# Designing a minibinder for a PqqD family protein

The target is a PqqD family protein from Victivallales.

Target sequence: MKIKDGYILREIAEIPVAVPVNDAARSFNGMIRLNSTGAFLWRLLERKMEKEQLAEACVCRYRIDRSEAEKHVTEFLDLLRKNGLLDE

Starting binder, the first baseline: SLFQIYRYALNFLKGKKPEPGMSPKEFKRFKKGMAKILKKGGFDIKDFDKNLDKFFSFIRKELAKQQ

The two are predicted to dock like this:
Amino acid sequence: MKIKDGYILREIAEIPVAVPVNDAARSFNGMIRLNSTGAFLWRLLERKMEKEQLAEACVCRYRIDRSEAEKHVTEFLDLLRKNGLLDE
Amino acid sequence: SLFQIYRYALNFLKGKKPEPGMSPKEFKRFKKGMAKILKKGGFDIKDFDKNLDKFFSFIRKELAKQQ
């Protein structure tokens, strides 16, 4: 799974924003603000990733339990799906 | 949730209230950063309602130049 094509990750005053480009910009006049943890997963998802890889990255980065990381990763992936941002 | 996404409309720049999950300090910094980008293009923030599409188009172009 990965982020759909047509978004780039940038920063405004050190705050992460995903901005639509090309075809995505024609259907969405705005941008997506992420918190720092959302931006971390977004960067990983700019290439094809498995859920297990994302959970492991969270365990290493945030020093949380594997089961806790899996829960948060699932929630984030569901949020991306709900917003039409996930390519599976 | 630990991970958060906020879709963003330009009326945020007129608002005095921070978005959910953004501290007042981050909100002020983000608004200032947005205003700085728009000023480069000669945009006046008080006209943003009339030029919403142009505002987002310009911001996207400027952010694409980063890196």

Every structure and binding effect here is inferred by computation rather than measured.

## 1. E26K+I37V+A64S

Problem: How is the E26K+I37V+A64S variant predicted to fare against the target, compared with the baseline?

Solution: Far worse. In the baseline, binder Ile37 rests against target Ile12, while binder Glu26 grazes target Ile15 and binder Ala64 grazes target Ile8 and Arg10. The variant cannot be placed reliably on the target, so its contacts cannot tell us which replacement is responsible.

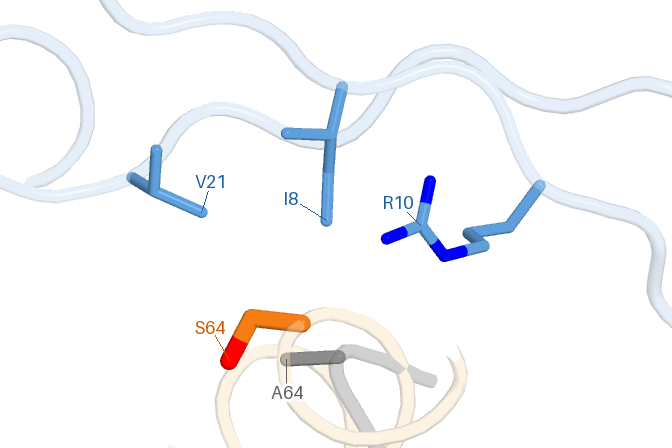
A64S beside target Ile8, Arg10 and Val21, with the old side chain gray, the new one orange and target residues blue. The close-ups each come from a single predicted structure, whose polar contacts are dashed; some don't hold up in repeat predictions, and the text doesn't count them.

## 2. G33E

Problem: In what direction, if any, does G33E move predicted binding?

Solution: Upward, and this variant becomes the baseline. Gly33, in the binder's second helix, only brushes target Ile12 and Ala13, whereas glutamate lies against Ile12. Its methylene groups plausibly cover nonpolar surface that glycine leaves bare. Other contacts shift too, and a new backbone hydrogen bond between binder Leu10 and target Asn29 may contribute.

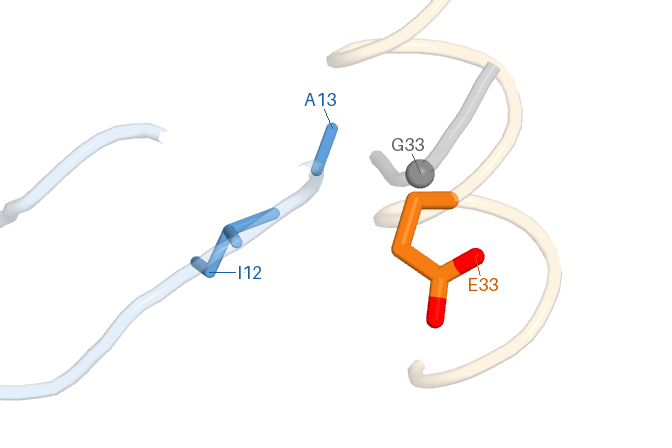
G33E beside target Ile12 and Ala13.

## 3. R60M

Problem: Weaker or stronger in prediction: the binder with R60M?

Solution: Much weaker. Arg60, in the binder's third helix, leans on target Ile8 and Val21 in the baseline. With methionine, no dependable bound arrangement emerges. Methionine is flexible but shorter and uncharged, so arginine's reach or polar tip may matter here.

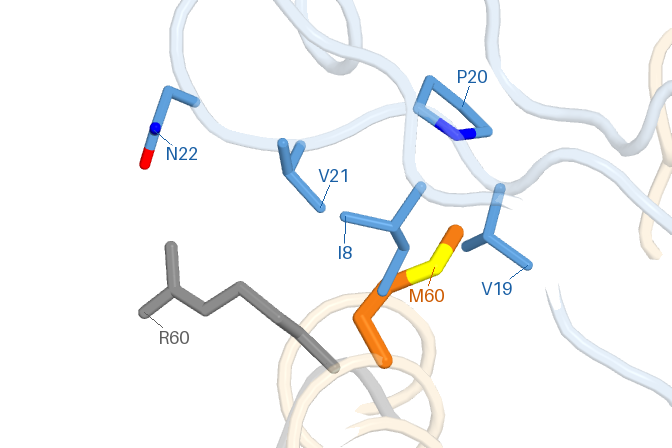
R60M laid onto the earlier design's pose, near target Ile8, Val19 and Val21.

## 4. E26I+I59L+R60L

Problem: What is your best estimate: does E26I+I59L+R60L strengthen, weaken or preserve binding?

Solution: It greatly weakens predicted binding. Binder Ile26 keeps the contact with target Ile15 but cannot form glutamate's salt bridge to target Arg33. Binder Leu59 adds target Ile12 to its neighbors, and binder Leu60 adds target Val19. These nonpolar gains apparently fail to offset the losses, which include the backbone bond to target Asn29.

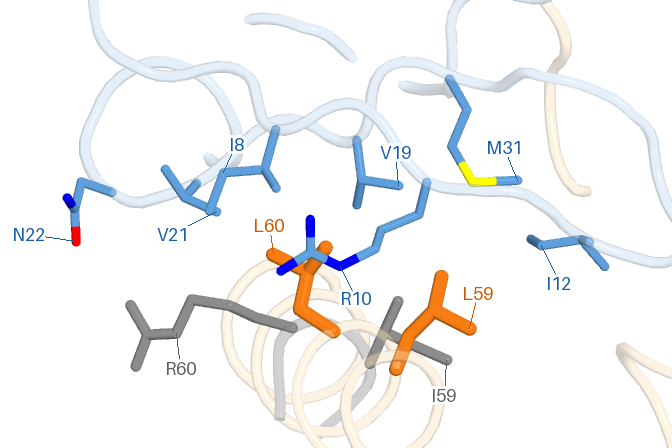
R60L and I59L among target Ile8, Ile12, Val19 and Val21.

## 5. L2N+I5M+S57E

Problem: Does L2N+I5M+S57E leave modelled binding intact?

Solution: No, it impairs it severely. Binder Leu2 nestles against target Thr37 and His72; asparagine gives up both, keeping only a backbone hydrogen bond to target Asn35. On the binder's strand, Met5 retains isoleucine's partners and also reaches target Asn83 and Leu85, while position 57 makes no lasting contact either way. Losing the leucine is a plausible cause, though it is not tested alone.

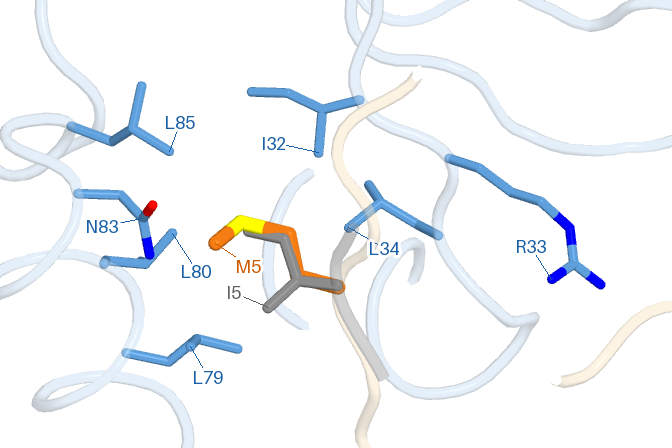
I5M among target Ile32, Leu34, Leu79, Asn83 and Leu85.

## 6. A9H+F48I+A64V

Problem: How does A9H+F48I+A64V fare in the prediction, relative to the baseline?

Solution: Better, and all three replacements join G33E in the baseline. In the binder's third helix, Ala64 hardly meets target Arg10, but Val64 makes a backbone hydrogen bond to it and sits against target Ile8. Binder His9 only skims the target, as alanine does, and position 48 has no stable contact. Valine's added nonpolar bulk offers the most visible explanation, but the credit belongs to the set.

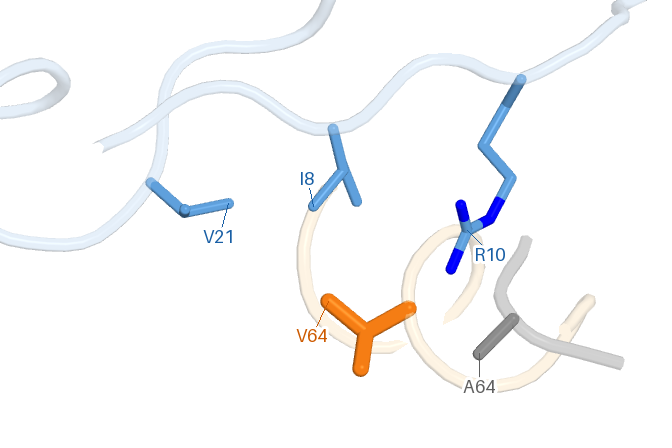
A64V beside target Ile8, Arg10 and Val21.

## 7. R60M

Problem: On this baseline, which way, if any, does R60M move computed binding?

Solution: Sharply downward. Binder Arg60 now lies along target Val21 and Ala25, and methionine leaves them for target Val19 and Met31. The same replacement has fared badly on two baselines, suggesting that a purely nonpolar side chain cannot do arginine's job.

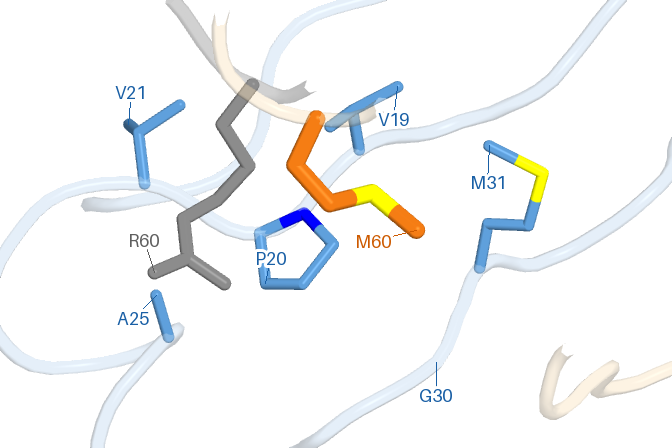
R60M among target Val19, Val21, Ala25 and Met31.

## 8. L52M+Q66M

Problem: Is the binder with L52M+Q66M expected to be weaker or stronger?

Solution: Stronger in prediction, so both replacements are carried forward. Near the binder's C terminus, Gln66 only grazes target Arg10 and Glu11, while Met66 makes a backbone hydrogen bond to Arg10. Binder position 52 scarcely reaches target Asn29 before or after. Elsewhere, binder Met34 gains contact with target Met31, and binder Phe56 with target Val19. The helices may be settling more snugly, though neither replacement can be credited alone.

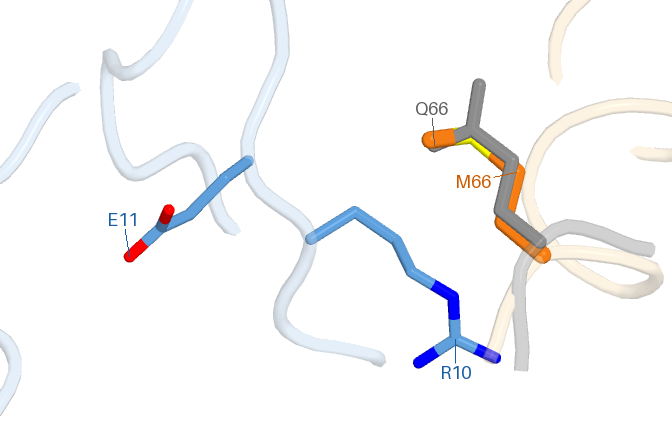
Q66M beside target Arg10 and Glu11.

## 9. Y8I

Problem: Would you estimate that Y8I strengthens, weakens or preserves binding?

Solution: It weakens it greatly, by the computed estimate. Like Tyr8, binder Ile8 pairs its backbone with target Met31 and touches target Arg33. The losses appear elsewhere: binder Leu10's bond to target Asn29, binder Glu26's salt bridge to target Arg33, and binder Phe56's contact with target Val19. The broad aromatic ring may help position the binder's strand relative to its helices.

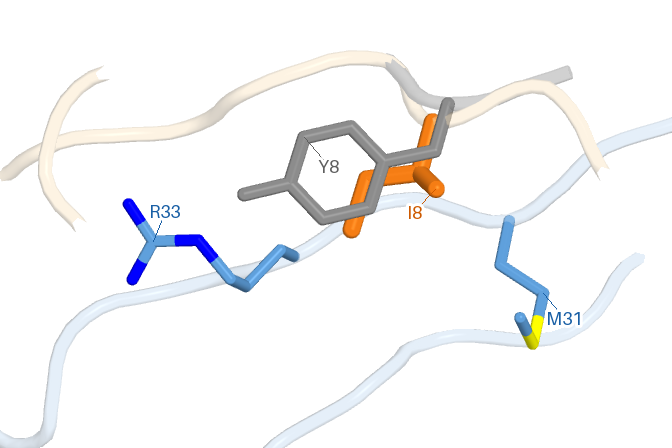
Y8I beside target Met31 and Arg33.

## 10. Y8I+R60M+M66Q

Problem: Is predicted binding left intact by Y8I+R60M+M66Q?

Solution: No, it is impaired. Binder positions 8 and 66 keep their contacts, but position 60 trades target Val21 and Ala25 for Val19, and binder Phe30 loses target Met31. The setback is smaller than with Y8I alone. The contacts do not clearly explain why, but these effects evidently do not just add up.

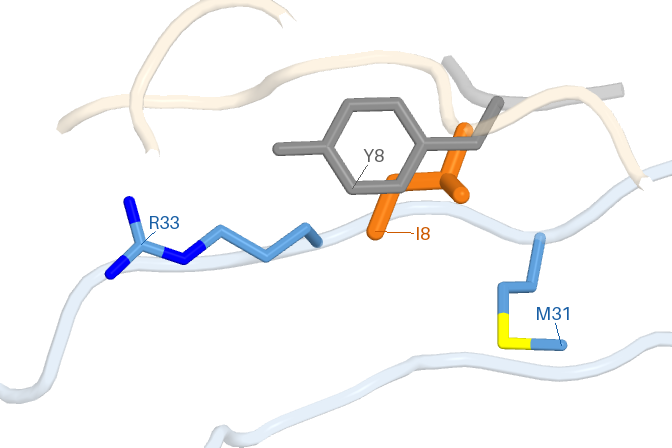
Y8I with target Met31 and Arg33.

## 11. Y8I+M66Q

Problem: How should we expect Y8I+M66Q to fare compared with the baseline?

Solution: Worse, as modelled. Binder Ile8 adds contact with target Val17 and Met31, and binder Gln66 engages target Arg10 more fully and bonds to the backbone of target Glu11. Yet the backbone bond to target Asn29 and the salt bridge to target Arg33 disappear, as with Y8I alone. Restoring glutamine seems to soften the cost of Y8I, a reason for caution about crediting Met66 with the earlier gain.

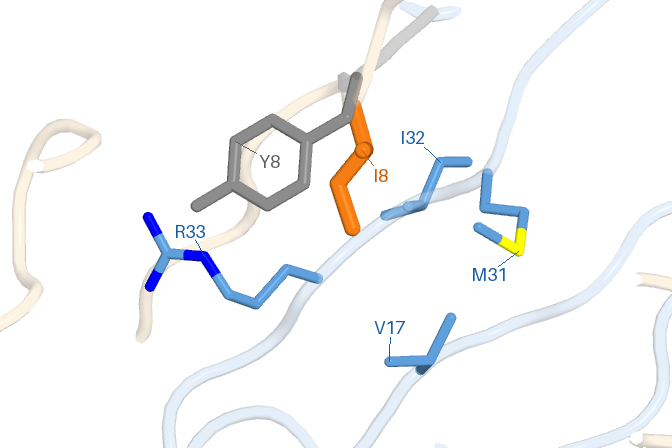
Y8I among target Val17, Met31, Ile32 and Arg33.

## 12. R7I+F56P

Problem: In what direction, if any, does R7I+F56P shift modelled binding?

Solution: Downward. On the binder's strand, Ile7 lacks arginine's contact with target Ile32 and its hydrogen bond to the backbone of target Asn83. Binder Phe56 spreads over target Val19, Pro20, Ala25, Asn29 and Gly30, whereas proline meets only Val21. Proline also lacks the amide hydrogen a helix relies on and may distort the third helix. Either replacement could account for the decline.

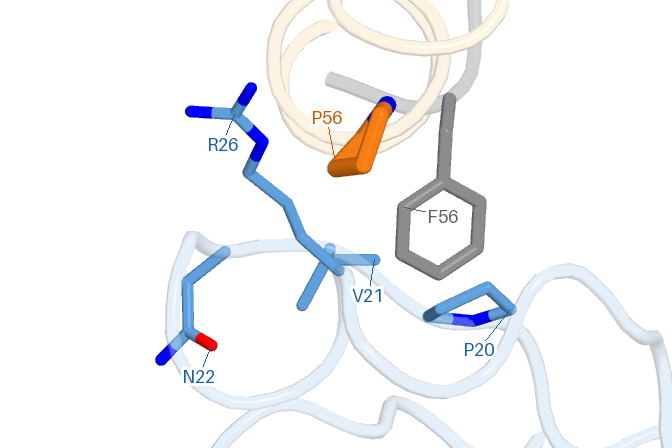
F56P near target Pro20, Val21, Asn22 and Arg26, with the old binder laid onto the new pose.

## 13. F3E

Problem: Does F3E leave computed binding intact?

Solution: No, it damages it badly. Phe3, in the binder's opening loop, fills a pocket lined by target Thr37, Gly38, Leu41, Cys58, His72 and Phe76. Glutamate merely brushes target Asn35, and neighboring binder Leu2 loses its hold on target Thr37 and His72. Burying a charge in this largely nonpolar pocket is probably too costly, so the loop loses its anchor.

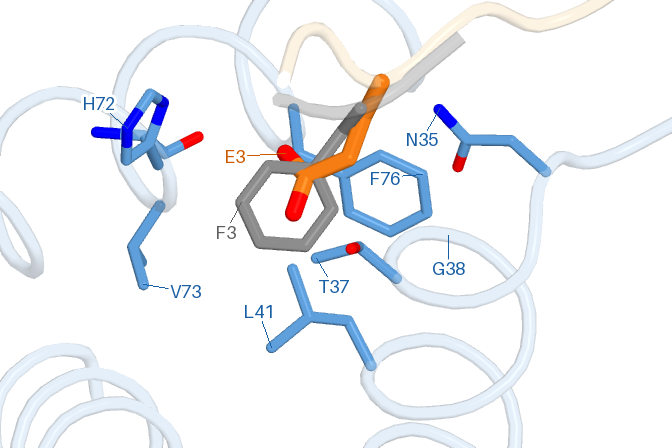
F3E with target Asn35, Thr37, Leu41, His72 and Phe76.

## 14. Y8I+L10A

Problem: Weaker or stronger, as modelled: the binder with Y8I+L10A?

Solution: Far weaker. Binder Ile8 and Ala10 keep the backbone bonds to target Met31 and Asn29, respectively, and even add contact with them. However, binder Phe56 loses target Val19 and Pro20, and binder Arg60 loses target Val21, which suggests a less well seated third helix. Y8I is already very costly alone, so alanine's share is unclear.

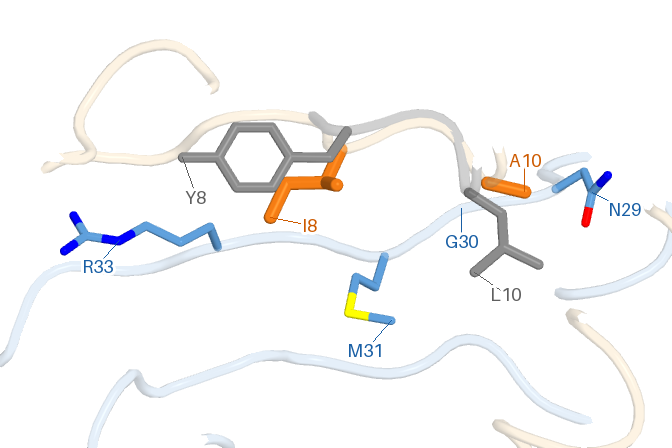
Y8I and L10A along target Asn29, Gly30, Met31 and Arg33.

## 15. E33D+M66L

Problem: By your best estimate, does E33D+M66L strengthen, weaken or preserve binding?

Solution: It weakens predicted binding. Binder Leu66 keeps the backbone bond to target Arg10. Binder Asp33, a methylene shorter than glutamate, leaves target Ile12 to touch target Ala13 and bond to its backbone. This fits the idea that reaching Ile12 matters more than charge, although M66L may share the cost.

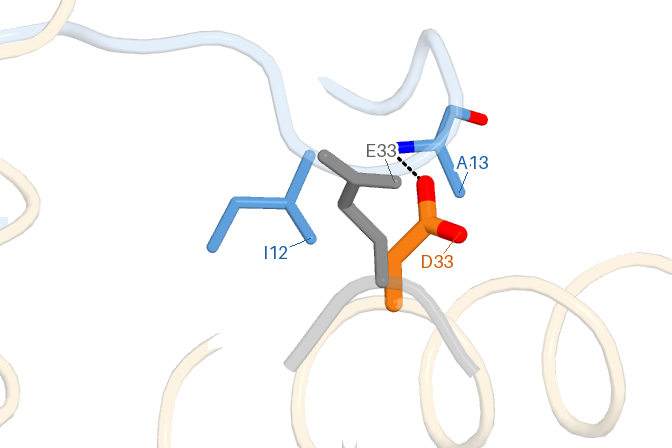
E33D beside target Ile12 and Ala13.

## 16. Q4L+H9T+I59M

Problem: Is binding predicted to stay intact with Q4L+H9T+I59M?

Solution: No, it is predicted to fall steeply. Binder Leu4 still touches target Asn35 and keeps a hydrogen bond to it, but loses the backbone-to-backbone pairing that Gln4 has. Binder Thr9 stays at the fringe, like histidine. Binder Met59 gains contact with target Met31 as binder Met34 loses it, and the bond to target Asn29 goes too. Frayed pairing at both ends of the binder's strand is one possible reason.

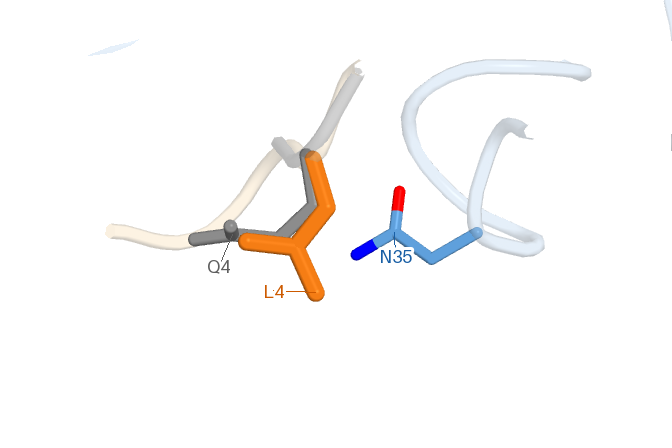
Q4L beside target Asn35.

## 17. Y8I+L10A+M66Q

Problem: How does Y8I+L10A+M66Q fare in the computation, compared with the baseline?

Solution: Much worse. Binder Ile8 stays paired with target Met31, and binder Gln66 adds contacts with target Arg10 and Glu11. But binder Ala10 loses the backbone bond to target Asn29, and binder Glu26 parts from target Ile15 and Arg33. Whatever relief glutamine brings to Y8I is not evident once Leu10 is also replaced.

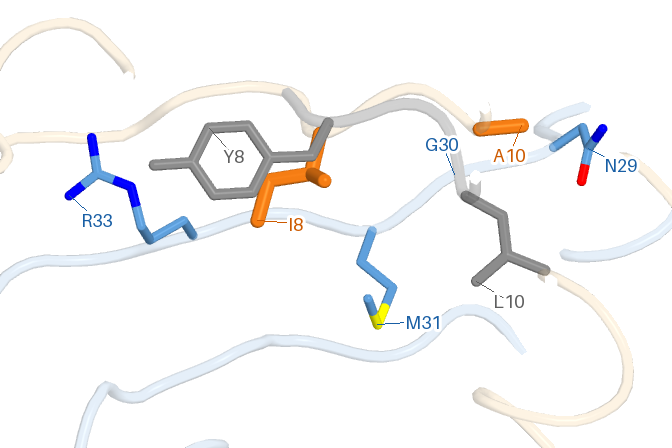
Y8I and L10A with target Asn29, Gly30, Met31 and Arg33.

## 18. G21N

Problem: Which way, if any, does G21N move expected binding?

Solution: Downward. In this binder loop, both glycine and asparagine make a backbone hydrogen bond to target Arg33, but the variant's neighboring Met22 loses touch with target Ile15. Glycine's backbone freedom may let the loop make both contacts at once.

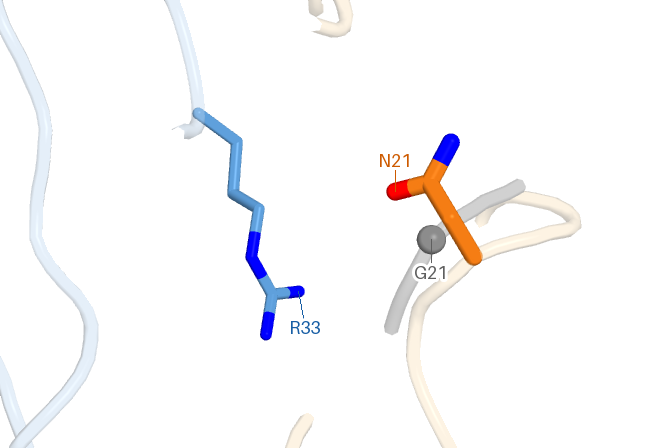
G21N beside target Arg33.

## 19. F30K+D53Q+L63W

Problem: Weaker or stronger in prediction: the binder with F30K+D53Q+L63W?

Solution: Much weaker. In the baseline, binder Phe30 covers target Ile12, Ile15, Val17 and Met31. Binder Leu63 meets target Ile12 and Val19 and bonds through its backbone to target Arg10, while binder Asp53 just skims target Asn29. The variant has no trustworthy placement to inspect. Lysine's charge on a nonpolar patch and crowding by tryptophan are both reasonable suspects.

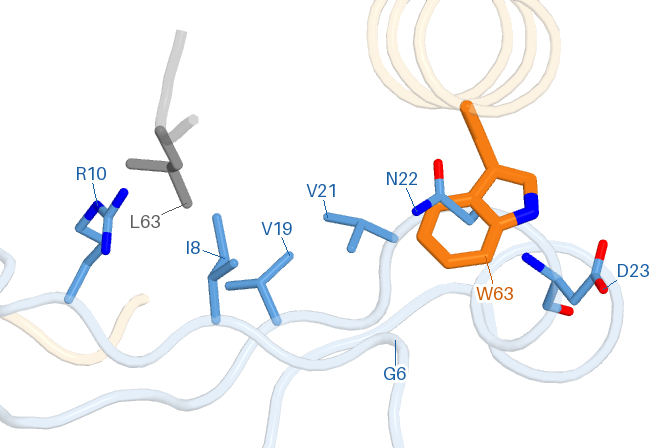
L63W laid onto the earlier design's pose, near target Ile8, Arg10, Val19 and Val21.

## What the target wants

The best design is variant 8, which carries A9H+G33E+F48I+L52M+A64V+Q66M and is predicted to bind far better than the start, with a confidently modelled interface.

Final sequence: SLFQIYRYHLNFLKGKKPEPGMSPKEFKRFKKEMAKILKKGGFDIKDIDKNMDKFFSFIRKELVKMQ

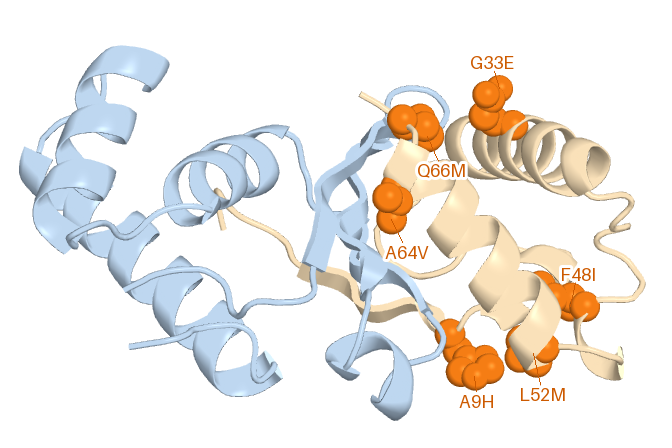
The whole final complex, with the target pale blue, the binder pale orange and side chains that differ from the start as orange spheres.

The predictions favor a nonpolar anchor at the binder's N terminus: Phe3 in the pocket around target Leu41 and Phe76, flanked by binder Leu2 and Ile5. From there, binder Gln4, Tyr6, Tyr8 and Leu10 pair their backbones with target Asn35, Arg33, Met31 and Asn29, respectively. Tyrosine is consistently preferred to isoleucine at binder position 8, and glycine is preferred to asparagine at position 21.

On the binder's helices, the favored designs use hydrophobic Phe30, Met34, Phe56, Leu63 and Val64 to cover the surface around target Ile8, Ile12, Val19 and Met31. Long, charged binder side chains complete the interface: Glu33 against target Ile12, Glu26 paired with target Arg33, and Arg60 along target Val21 and Ala25. Of the retained replacements, only G33E shows a benefit on its own.

The predictions argue directly against glutamate at binder position 3, isoleucine at 8, asparagine at 21 and methionine at 60. Less certainly, because these come in combinations, they also disfavor a polar residue at 2, a charge at 30, a shorter acid at 33, proline at 56 and extra bulk at 63. A replacement can keep its own contacts and still disturb distant ones, so judge each by the whole predicted interface.